Substitutions in a minibinder against SsrA-binding protein

The target is SsrA-binding protein from an unclassified Planctomycetota bacterium, possibly a single domain of it: MKKIDPDAPRLVAQNRKVRHEYLILQELEVGLVLLGSEVKSLRTGRCSLAEAHVRAKGGELFLVGTHIPEYVHAGKQNHEPTRTRKLLAHKREIAGLERASREKGVTIVPLSLYFLRQHAKLKIALVRGKKMHDKRAATRERDDKRENAREAKRNERR

The starting design is a 66-residue minibinder: MEEFVKKMDEAETNEEAKAVLEEFGVSYDELLDKGILLGTTPSKYDDSTLLVFMDENGNLKEFWVQ

Here is the predicted structure of the unmutated complex.
Amino acid sequence: MKKIDPDAPRLVAQNRKVRHEYLILQELEVGLVLLGSEVKSLRTGRCSLAEAHVRAKGGELFLVGTHIPEYVHAGKQNHEPTRTRKLLAHKREIAGLERASREKGVTIVPLSLYFLRQHAKLKIALVRGKKMHDKRAATRERDDKRENAREAKRNERR
Amino acid sequence: MEEFVKKMDEAETNEEAKAVLEEFGVSYDELLDKGILLGTTPSKYDDSTLLVFMDENGNLKEFWVQ
């Protein structure tokens, strides 16, 4: 009998607008390099992924524009809230993302940030922008059908 | 724990980092909680894990440890 890890992922932030604005082509879970004050901030609060994106450059992967609020008790040892943060993935995965993102209209965005026990994780996605008229049709359909179906499937797997 | 940090700071290879971890018997969860270990990700290709530490000069050091 395989034992299920009793520690469920602890969600910190989601970028809920991605599915409205983009077609998701591929998802990947990666690690993050975080400073002590950032970890403490995330454990007691939230962060914003709304204006964040992911850049693949030079064989490395970076999270840009994520706002992690200062930790109230860190004082002078606090972090800059929007500093660029290194992400952790296999070099082969980074190279694949870098190559794919060269296609016009394709970019990499964060979907969610969460903890598995003490390990910070980020789900990222390779995405393509939606055309304006397609966005309007998809938004109407999404509200009534797709969002409910997706939520049901996600909950059913739990 | 000061001795662990000093020895890990001296490690230059994956094998040296593994030896330090084995010598002290510390868990990744403990190291993450103390802020000594800054990040991790598991390998998809074997049972190793990427570990990221910061040296005394503020530079990141990365090791793949099984």
């Amino acid at each position: 009998m395989k034992k299920i890890d009793p520690d469920a992922p602890r969600l910190v932030a989601q970028n809920r607008k991605v599915r409205h604005e983009y077609l998701i082509l591929q998802e990947l879970e990666v690690g993050l390099v975080l400073l002590g004050s950032e970890v403490k901030s995330l454990r007691t609060g939230r962060c914003s992924l709304a204006e964040a994106h992911v850049r693949a450059k030079g064989g490395e992967l970076f999270l840009v524009g994520t706002h992690i609020p200062e930790y109230v008790h860190a004082g002078k040892q606090n972090h800059e809230p929007t500093r660029t943060r290194k992400l952790l993935a296999h070099k082969r995965e980074i190279a694949g993302l870098e190559r794919a993102s060269r296609e016009k209209g394709v970019t990499i965005v964060p979907l969610s940030l969460y903890f598995l026990r003490q390990h910070a994780k980020l789900k990222i996605a390779l995405v393509r922008g939606k055309k304006m008229h397609d966005k309007r049709a998809a938004t109407r359909e999404r509200d009534d059908k797709r969002e409910n179906a997706r939520e049901a499937k996600r909950n059913e797997r739990r | 724990m000061e001795e662990f940090v000093k020895k890990m700071d001296e490690a230059e290879t994956n094998e040296e980092a593994k030896a330090v971890l084995e010598e002290f018997g510390v868990s990744y969860d403990e190291l993450l909680d103390k802020g000594i270990l800054l990040g991790t990700t598991p390998s998809k290709y074997d049972d190793s894990t990427l570990l990221v530490f910061m040296d005394e000069n503020g530079n990141l050091k990365e090791f793949w440890v099984q």

The site combines a hydrophobic patch, formed by target V33 and L88, with polar and charged neighbours such as K86, H90, R92, Q118 and H119. The binder lays its strands over the patch, and the backbone of its L38 hydrogen-bonds to the backbone of target L34. Its third helix rests against the target's R117 to H119. Every structure and binding effect here is computed, and none has been measured.

Each mutant is compared with the parent, meaning the best design so far. Residues belong to the binder unless marked as the target's.

1. Should M54P go into the affinity-maturation round? Result: Yes, it is predicted to boost binding. M54, in the second strand, only grazes target L35, and proline makes no lasting contact, but the whole binder shifts. D29 trades its salt bridge with target R117 for one with target R43 and loses its hydrogen bond to target H119. Y28 comes to rest on target Q118, while L32 leaves that residue and meets target G36. The benefit may come from this reseating, perhaps because proline restricts the backbone. M54P is carried forward.

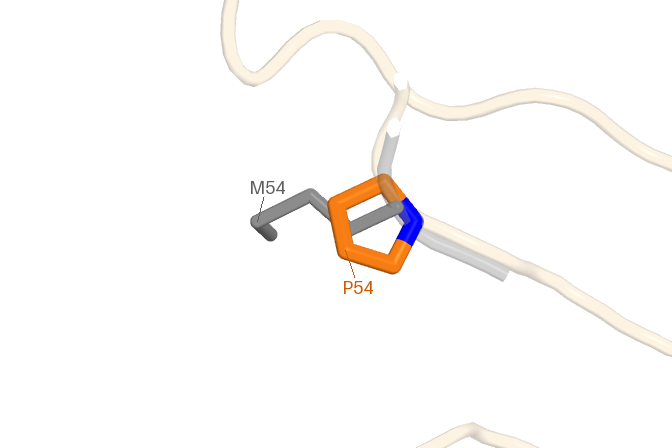
M54P, with the old binder laid onto the new pose and no target residue near enough to draw; close-ups show old side chains in gray, new ones in orange and target residues in blue. Each close-up shows one of several predicted models, with close polar atoms joined by dashes; a bond that most other predictions lack is treated as absent in the text.

2. Does G35Q leave binding unchanged? Result: No, predicted binding drops sharply. G35 sits in the loop after the third helix and has no stable contact with the target, yet the mutant cannot be placed reliably. Lost contacts do not explain this. Glycine can adopt backbone angles that are difficult for other residues, and this loop may need them.

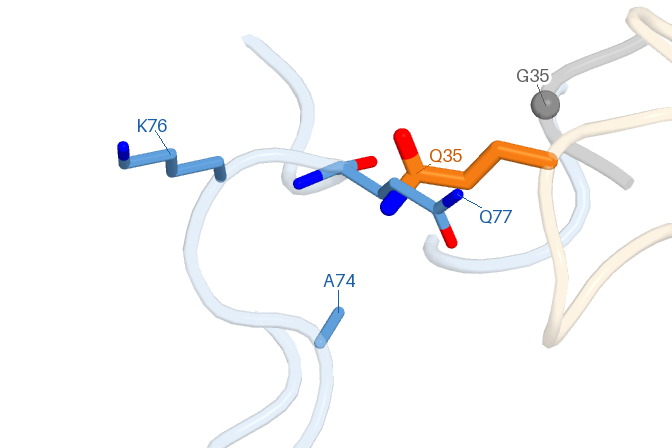
G35Q overlaid on the earlier design's pose, with target A74, K76 and Q77.

3. Is the Y28F, D29S, L38I mutant affinity-enhancing, affinity-reducing or neutral? Result: Strongly affinity-reducing, by prediction. In the parent, Y28 lies against target Q118 and H119, D29 pairs with target R43, and L38 makes the backbone bond to target L34. The mutant gives up a hydroxyl and a negative charge, adds branching next to the strand backbone, and has no dependable binding pose. Any of these changes could be responsible.

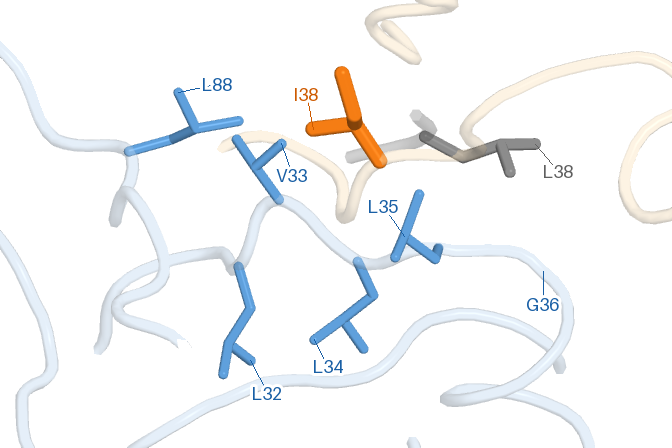
The L38I substitution, with target V33, L34, L35 and L88.

4. True or false: the Y28L, L38F, L50W mutant binds less tightly than the parent. Result: True, it is predicted to bind far less tightly. The aromatic ring against target Q118 and H119 is gone, while bulky rings arrive at the backbone-bonded position 38 and at position 50, which brushes target V33 and L88. No convincing complex forms in the model. Crowding is plausible, but the substitutions cannot be judged separately.

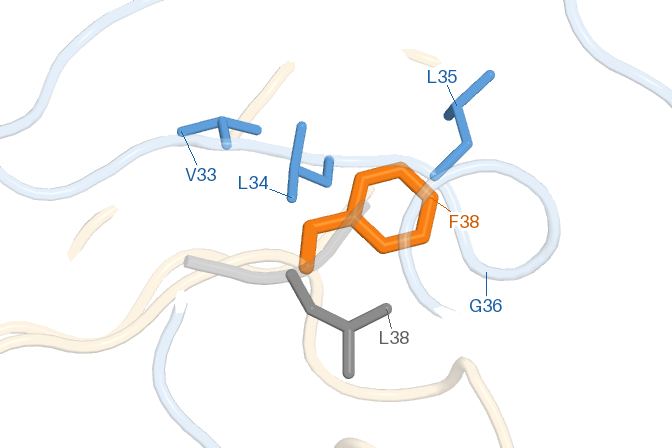
The L38F substitution beside target V33, L34, L35 and G36.

5. Should I36N, L38I and L50I advance together? Result: No, they are predicted to undermine binding severely. Loop residue I36 lightly touches target L34 to G36, L38 bonds to the backbone of target L34, and L50 skims the hydrophobic patch. With a polar residue in the loop and both leucines reshaped, the binder's placement becomes uncertain. L38I appears in mutant 3 as well, which makes it a suspect without isolating it.

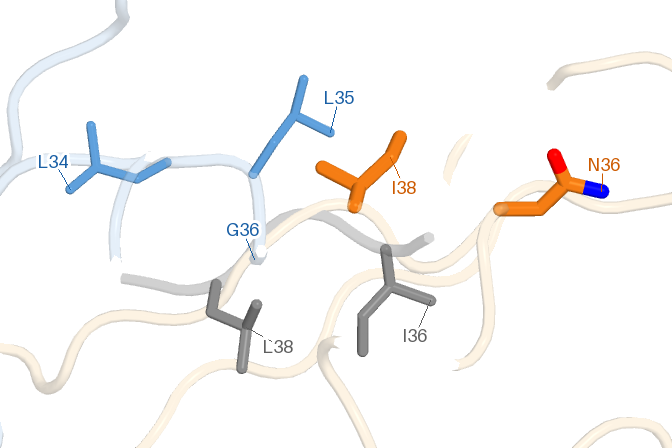
L38I and I36N superimposed on the earlier design's pose, near target L34, L35 and G36.

6. Is binding unchanged by Y28P? Result: No, computed binding falls steeply. The tyrosine's packing against target Q118 and H119 is forfeited, and no reliable pose remains. Proline lacks a backbone NH and often distorts helices, so the damage could extend to the third helix itself.

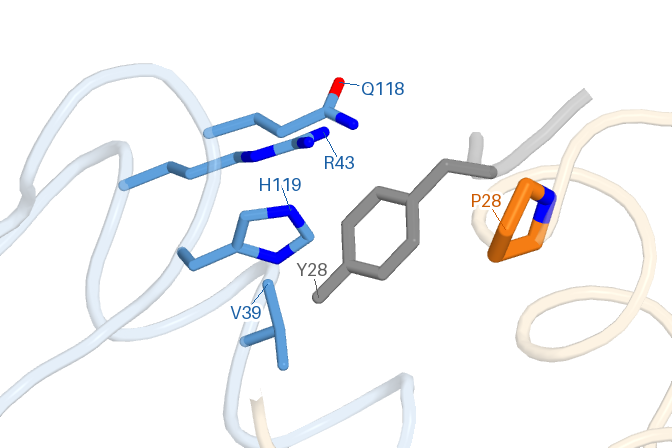
Y28P laid onto the earlier design's pose, with target V39, R43, Q118 and H119.

7. Does L37A count as affinity-enhancing, affinity-reducing or neutral? Result: Affinity-reducing in the model. L37, in the loop just before the first strand, nestles against target V33, L34 and L35, which alanine hardly reaches. L32 also loses contact with target K40. This hydrophobic stretch appears to need more covering than a methyl group provides.

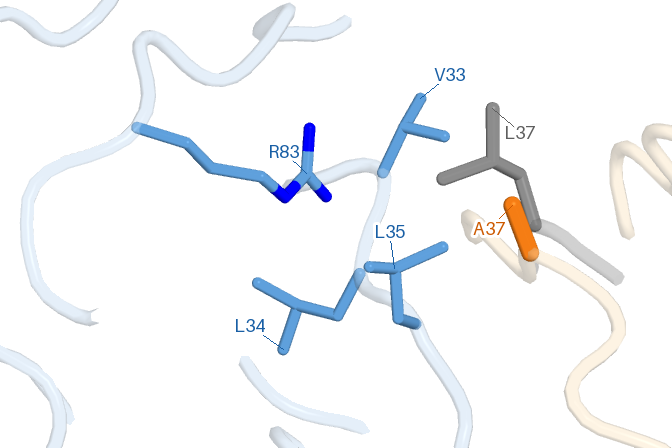
L37A next to target V33, L34, L35 and R83.

8. True or false: the T41H mutant binds less tightly than the parent. Result: False, it is expected to bind more tightly. T41, in the first strand, has a backbone hydrogen bond to target K121. Histidine instead packs against target V30, L88 and A89 and hydrogen-bonds to the backbone of target L88. A ring that both covers nonpolar surface and satisfies a polar group seems to outweigh the contacts that P42 and S43 lose with target E29. T41H joins M54P in the parent.

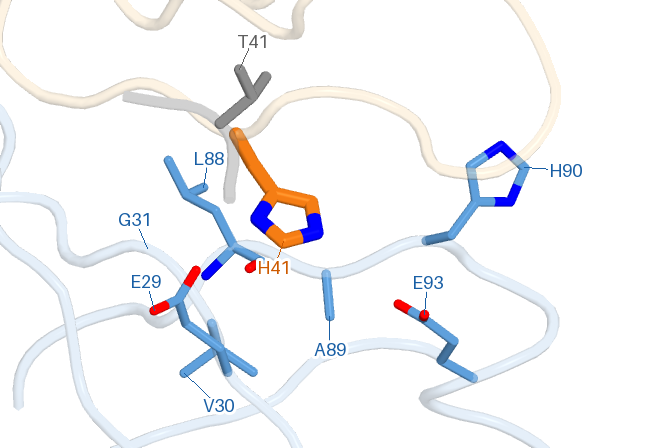
T41H among target V30, G31, L88, A89 and H90.

9. Should Y28D go into the next round? Result: No, it seems in the model to undermine binding badly. In this parent Y28 only brushes target H119, yet aspartate leaves the binder without a trustworthy pose. So faint a contact hardly explains the loss. The tyrosine may also support the binder's own fold, which neither aspartate nor proline would do well.

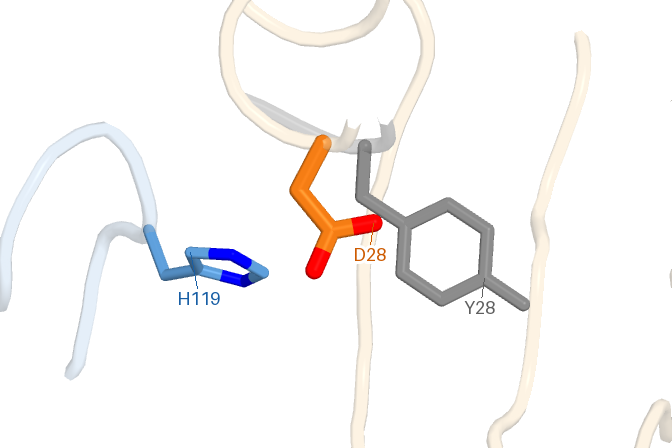
Y28D superimposed on the earlier design's pose, beside target H119.

10. Does T40H leave binding as it is? Result: No, predicted binding goes down a long way. T40, in the first strand, packs against target H119 and hydrogen-bonds to it, and histidine does both too. The contacts therefore offer no explanation. Threonine is compact and favours strands, so it may simply fit this position better.

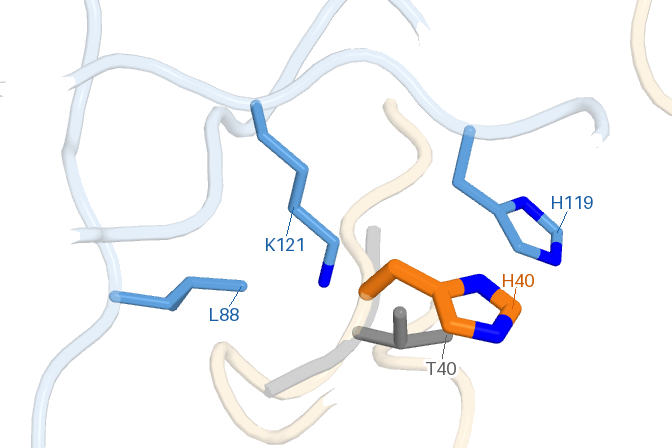
T40H with target L88, H119 and K121.

11. Classify the L38F, Y45K, V52A mutant: affinity-enhancing, affinity-reducing or neutral? Result: Predicted to be strongly affinity-reducing. F38 keeps leucine's contacts and adds one with target L35. In the loop, Y45's packing on target H90 and R92 gives way to a lysine close to that arginine's positive charge. In the second strand, A52 still reaches target L88 but loses target V33. Repulsion and thinner hydrophobic packing are both plausible costs, though neither is isolated.

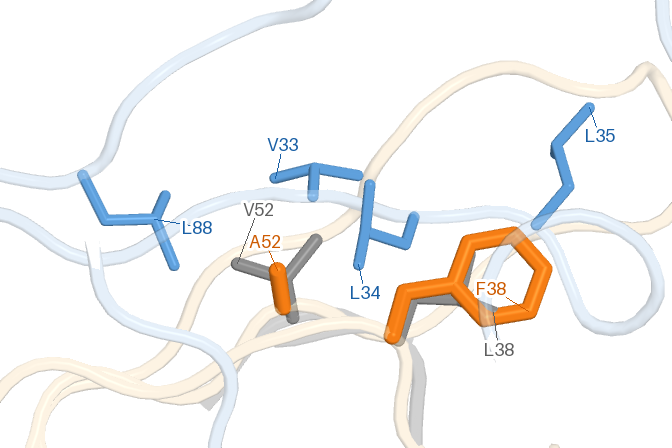
L38F and V52A near target V33, L34, L35 and L88.

12. True or false: H41W loosens binding relative to the parent. Result: True, and the predicted loss is large. Tryptophan keeps the packing on target V30, L88 and A89 and spreads onto target G31 and H90, but the hydrogen bond to the backbone of target L88 disappears. Threonine also lacks that bond and does worse than histidine, suggesting that a well-placed polar group matters more here than extra surface.

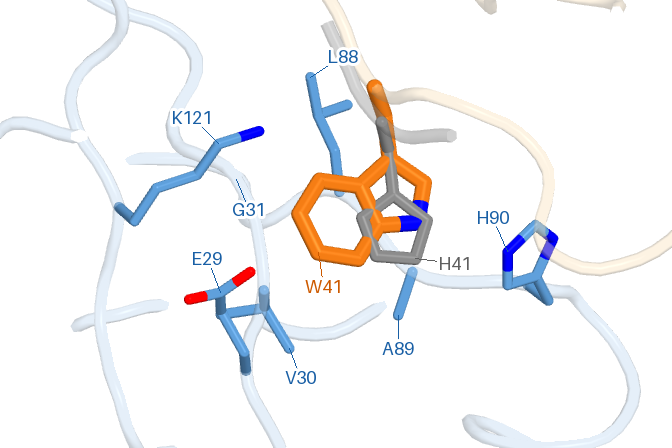
H41W amid target V30, G31, L88, A89 and H90.

13. Should P42Y, Y45D and D47N go into affinity maturation together? Result: Yes, they are predicted to improve binding. D45 replaces tyrosine's packing on target H90 and R92 with a salt bridge to the arginine. Y42 loses proline's faint touch on target K121, and position 47 has no steady contact before or after. New hydrogen bonds appear elsewhere, from D29 to the backbone of target Q118, T40 to target K121, and H41 to target E93. The interface may be settling as a whole, and no single substitution can take the credit. All three are carried forward.

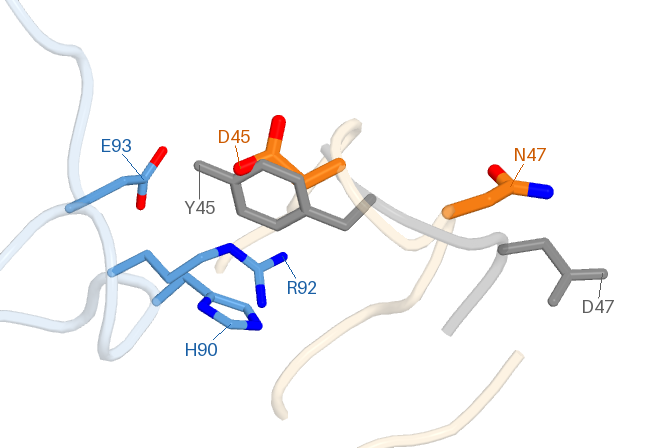
Y45D and D47N with target H90, R92 and E93.

14. Do G39I, D45E and E62D together leave binding unchanged? Result: No, modelled binding falls drastically, and the pose becomes unreliable. G39, in the first strand, lies just within reach of target L32 and L88, where isoleucine may not fit. The other substitutions keep their charge but alter its reach, lengthening the partner of target R92 and shortening that of target K86. Their separate effects are unknown.

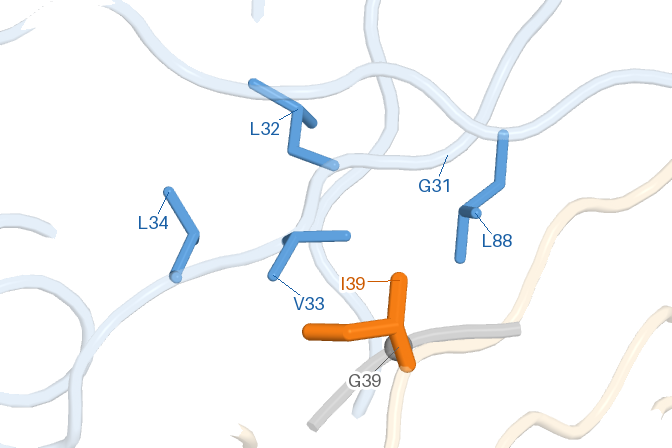
The G39I substitution facing target G31, L32, V33, L34 and L88.

15. Is L32Q affinity-enhancing, affinity-reducing or neutral? Result: Markedly affinity-reducing, as computed. L32, on the third helix, packs against target Q118 and H119. Glutamine stays on the histidine and even hydrogen-bonds to it, but lets go of target Q118. D29 also loses its packing on target R117 and its bond to the backbone of target Q118. Although these target residues are polar, leucine's nonpolar shape seems to seat the helix better.

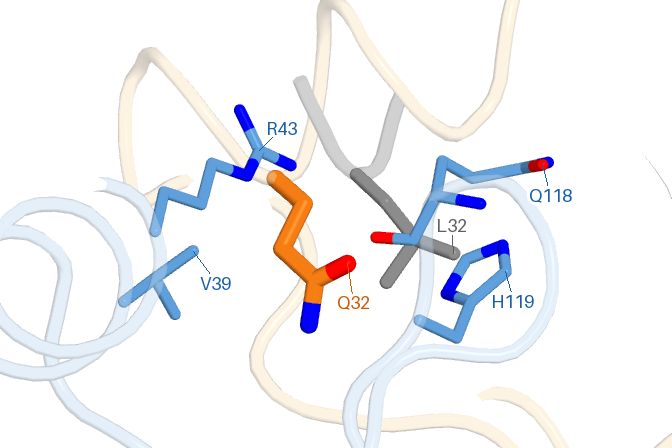
L32Q near target V39, R43, Q118 and H119.

16. True or false: with L38F alone, the mutant binds less tightly than the parent. Result: True, predicted binding is weaker. Like leucine, phenylalanine packs on target V33 and keeps the backbone bond to target L34, and D29 even gains a salt bridge with target R117. The contacts do not account for the decline, though the rigid ring may fit less comfortably. L38F could thus have contributed to the larger losses in mutants 4 and 11.

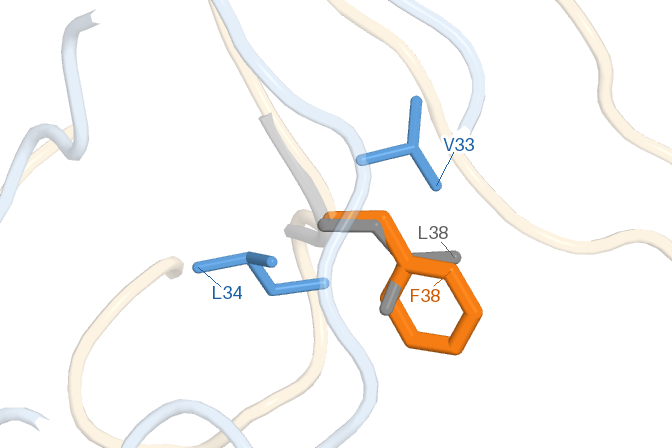
L38F against target V33 and L34.

17. Should E62M be taken into affinity maturation? Result: No, it is expected to weaken binding greatly. E62, in the third strand, forms a salt bridge with target K86. Uncharged methionine cannot replace it, and the model finds no convincing way to seat the mutant. This suggests that the charge pair helps anchor the binder.

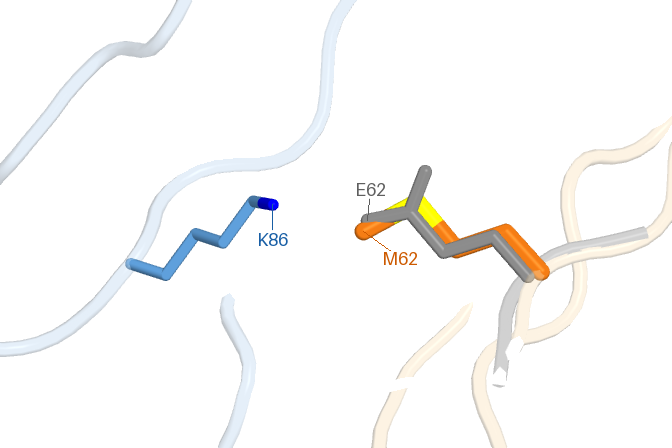
E62M opposite target K86.

18. Does D45N leave binding unchanged? Result: Yes, predicted binding is about the same. Asparagine gives up the salt bridge with target R92 and only skims that residue. This loop's charge pair appears dispensable, perhaps because water competes for it, so it is unlikely to explain the gain in mutant 13 by itself. The parent keeps D45.

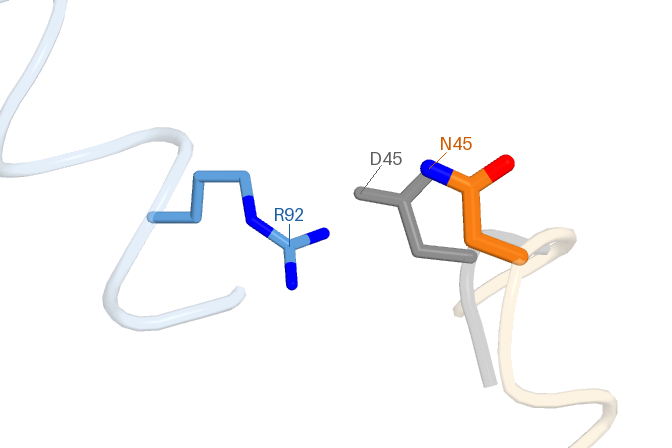
D45N opposite target R92.

19. Would you class L32I as affinity-enhancing, affinity-reducing or neutral? Result: Affinity-reducing, according to the prediction. Isoleucine preserves the packing on target Q118 and H119, but D29 loses its bond to the backbone of target Q118 while gaining a salt bridge with target R117. Glutamine at position 32 costs the same hydrogen bond and does more harm. Both hydrophobicity and leucine's particular shape seem to help position the helix.

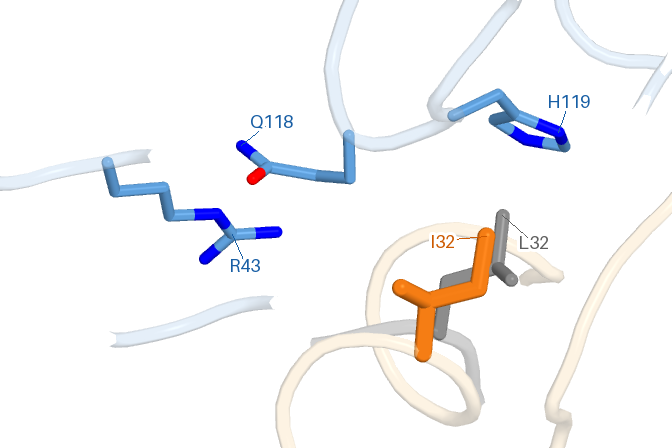
L32I beside target R43, Q118 and H119.

The best design overall is mutant 13, which carries T41H, P42Y, Y45D, D47N and M54P. It is predicted to bind far better than the starting design, with a confidently modelled interface. Its sequence is: MEEFVKKMDEAETNEEAKAVLEEFGVSYDELLDKGILLGTHYSKDDNSTLLVFPDENGNLKEFWVQ

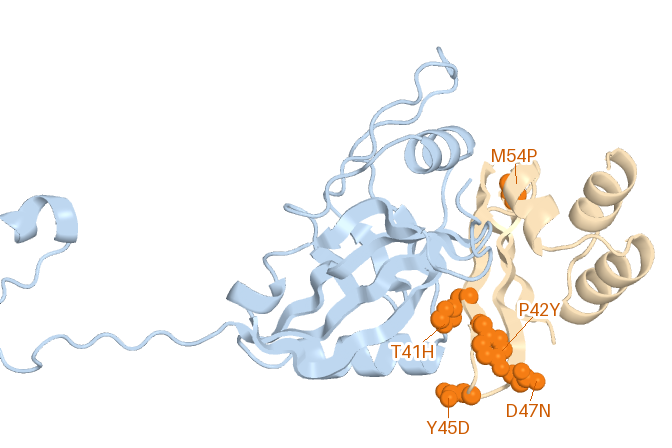
The whole final complex, with the target in pale blue, the binder in pale orange and side chains that differ from the start as orange spheres.

So what does this target want? The predictions favor hydrophobic cover for target V33 and L88, supplied by L38, L50, V52 and L60, along with the backbone bond from L38 to target L34. Leucine is preferred to phenylalanine at 38 and to alanine at 37. Along the first strand, they favor compact threonine at 40, bonded to target H119 and K121, and histidine at 41, which packs while bonding to the backbone of target L88. On the helix, they favor Y28 against target H119 and L32 against target Q118 and H119.

Around the rim, the predictions favor glutamate at 62 opposite target K86, whereas aspartate and asparagine serve about equally opposite target R92. In the final model D33 also pairs with target R43 and W64 rests on target H90, though neither is varied. G35 and P54 appear worth keeping despite making no steady contact. The changes to avoid are larger rings at 38, 40 or 41, glutamine or isoleucine at 32, proline or aspartate at 28, glutamine at 35, and loss of the charge at 62.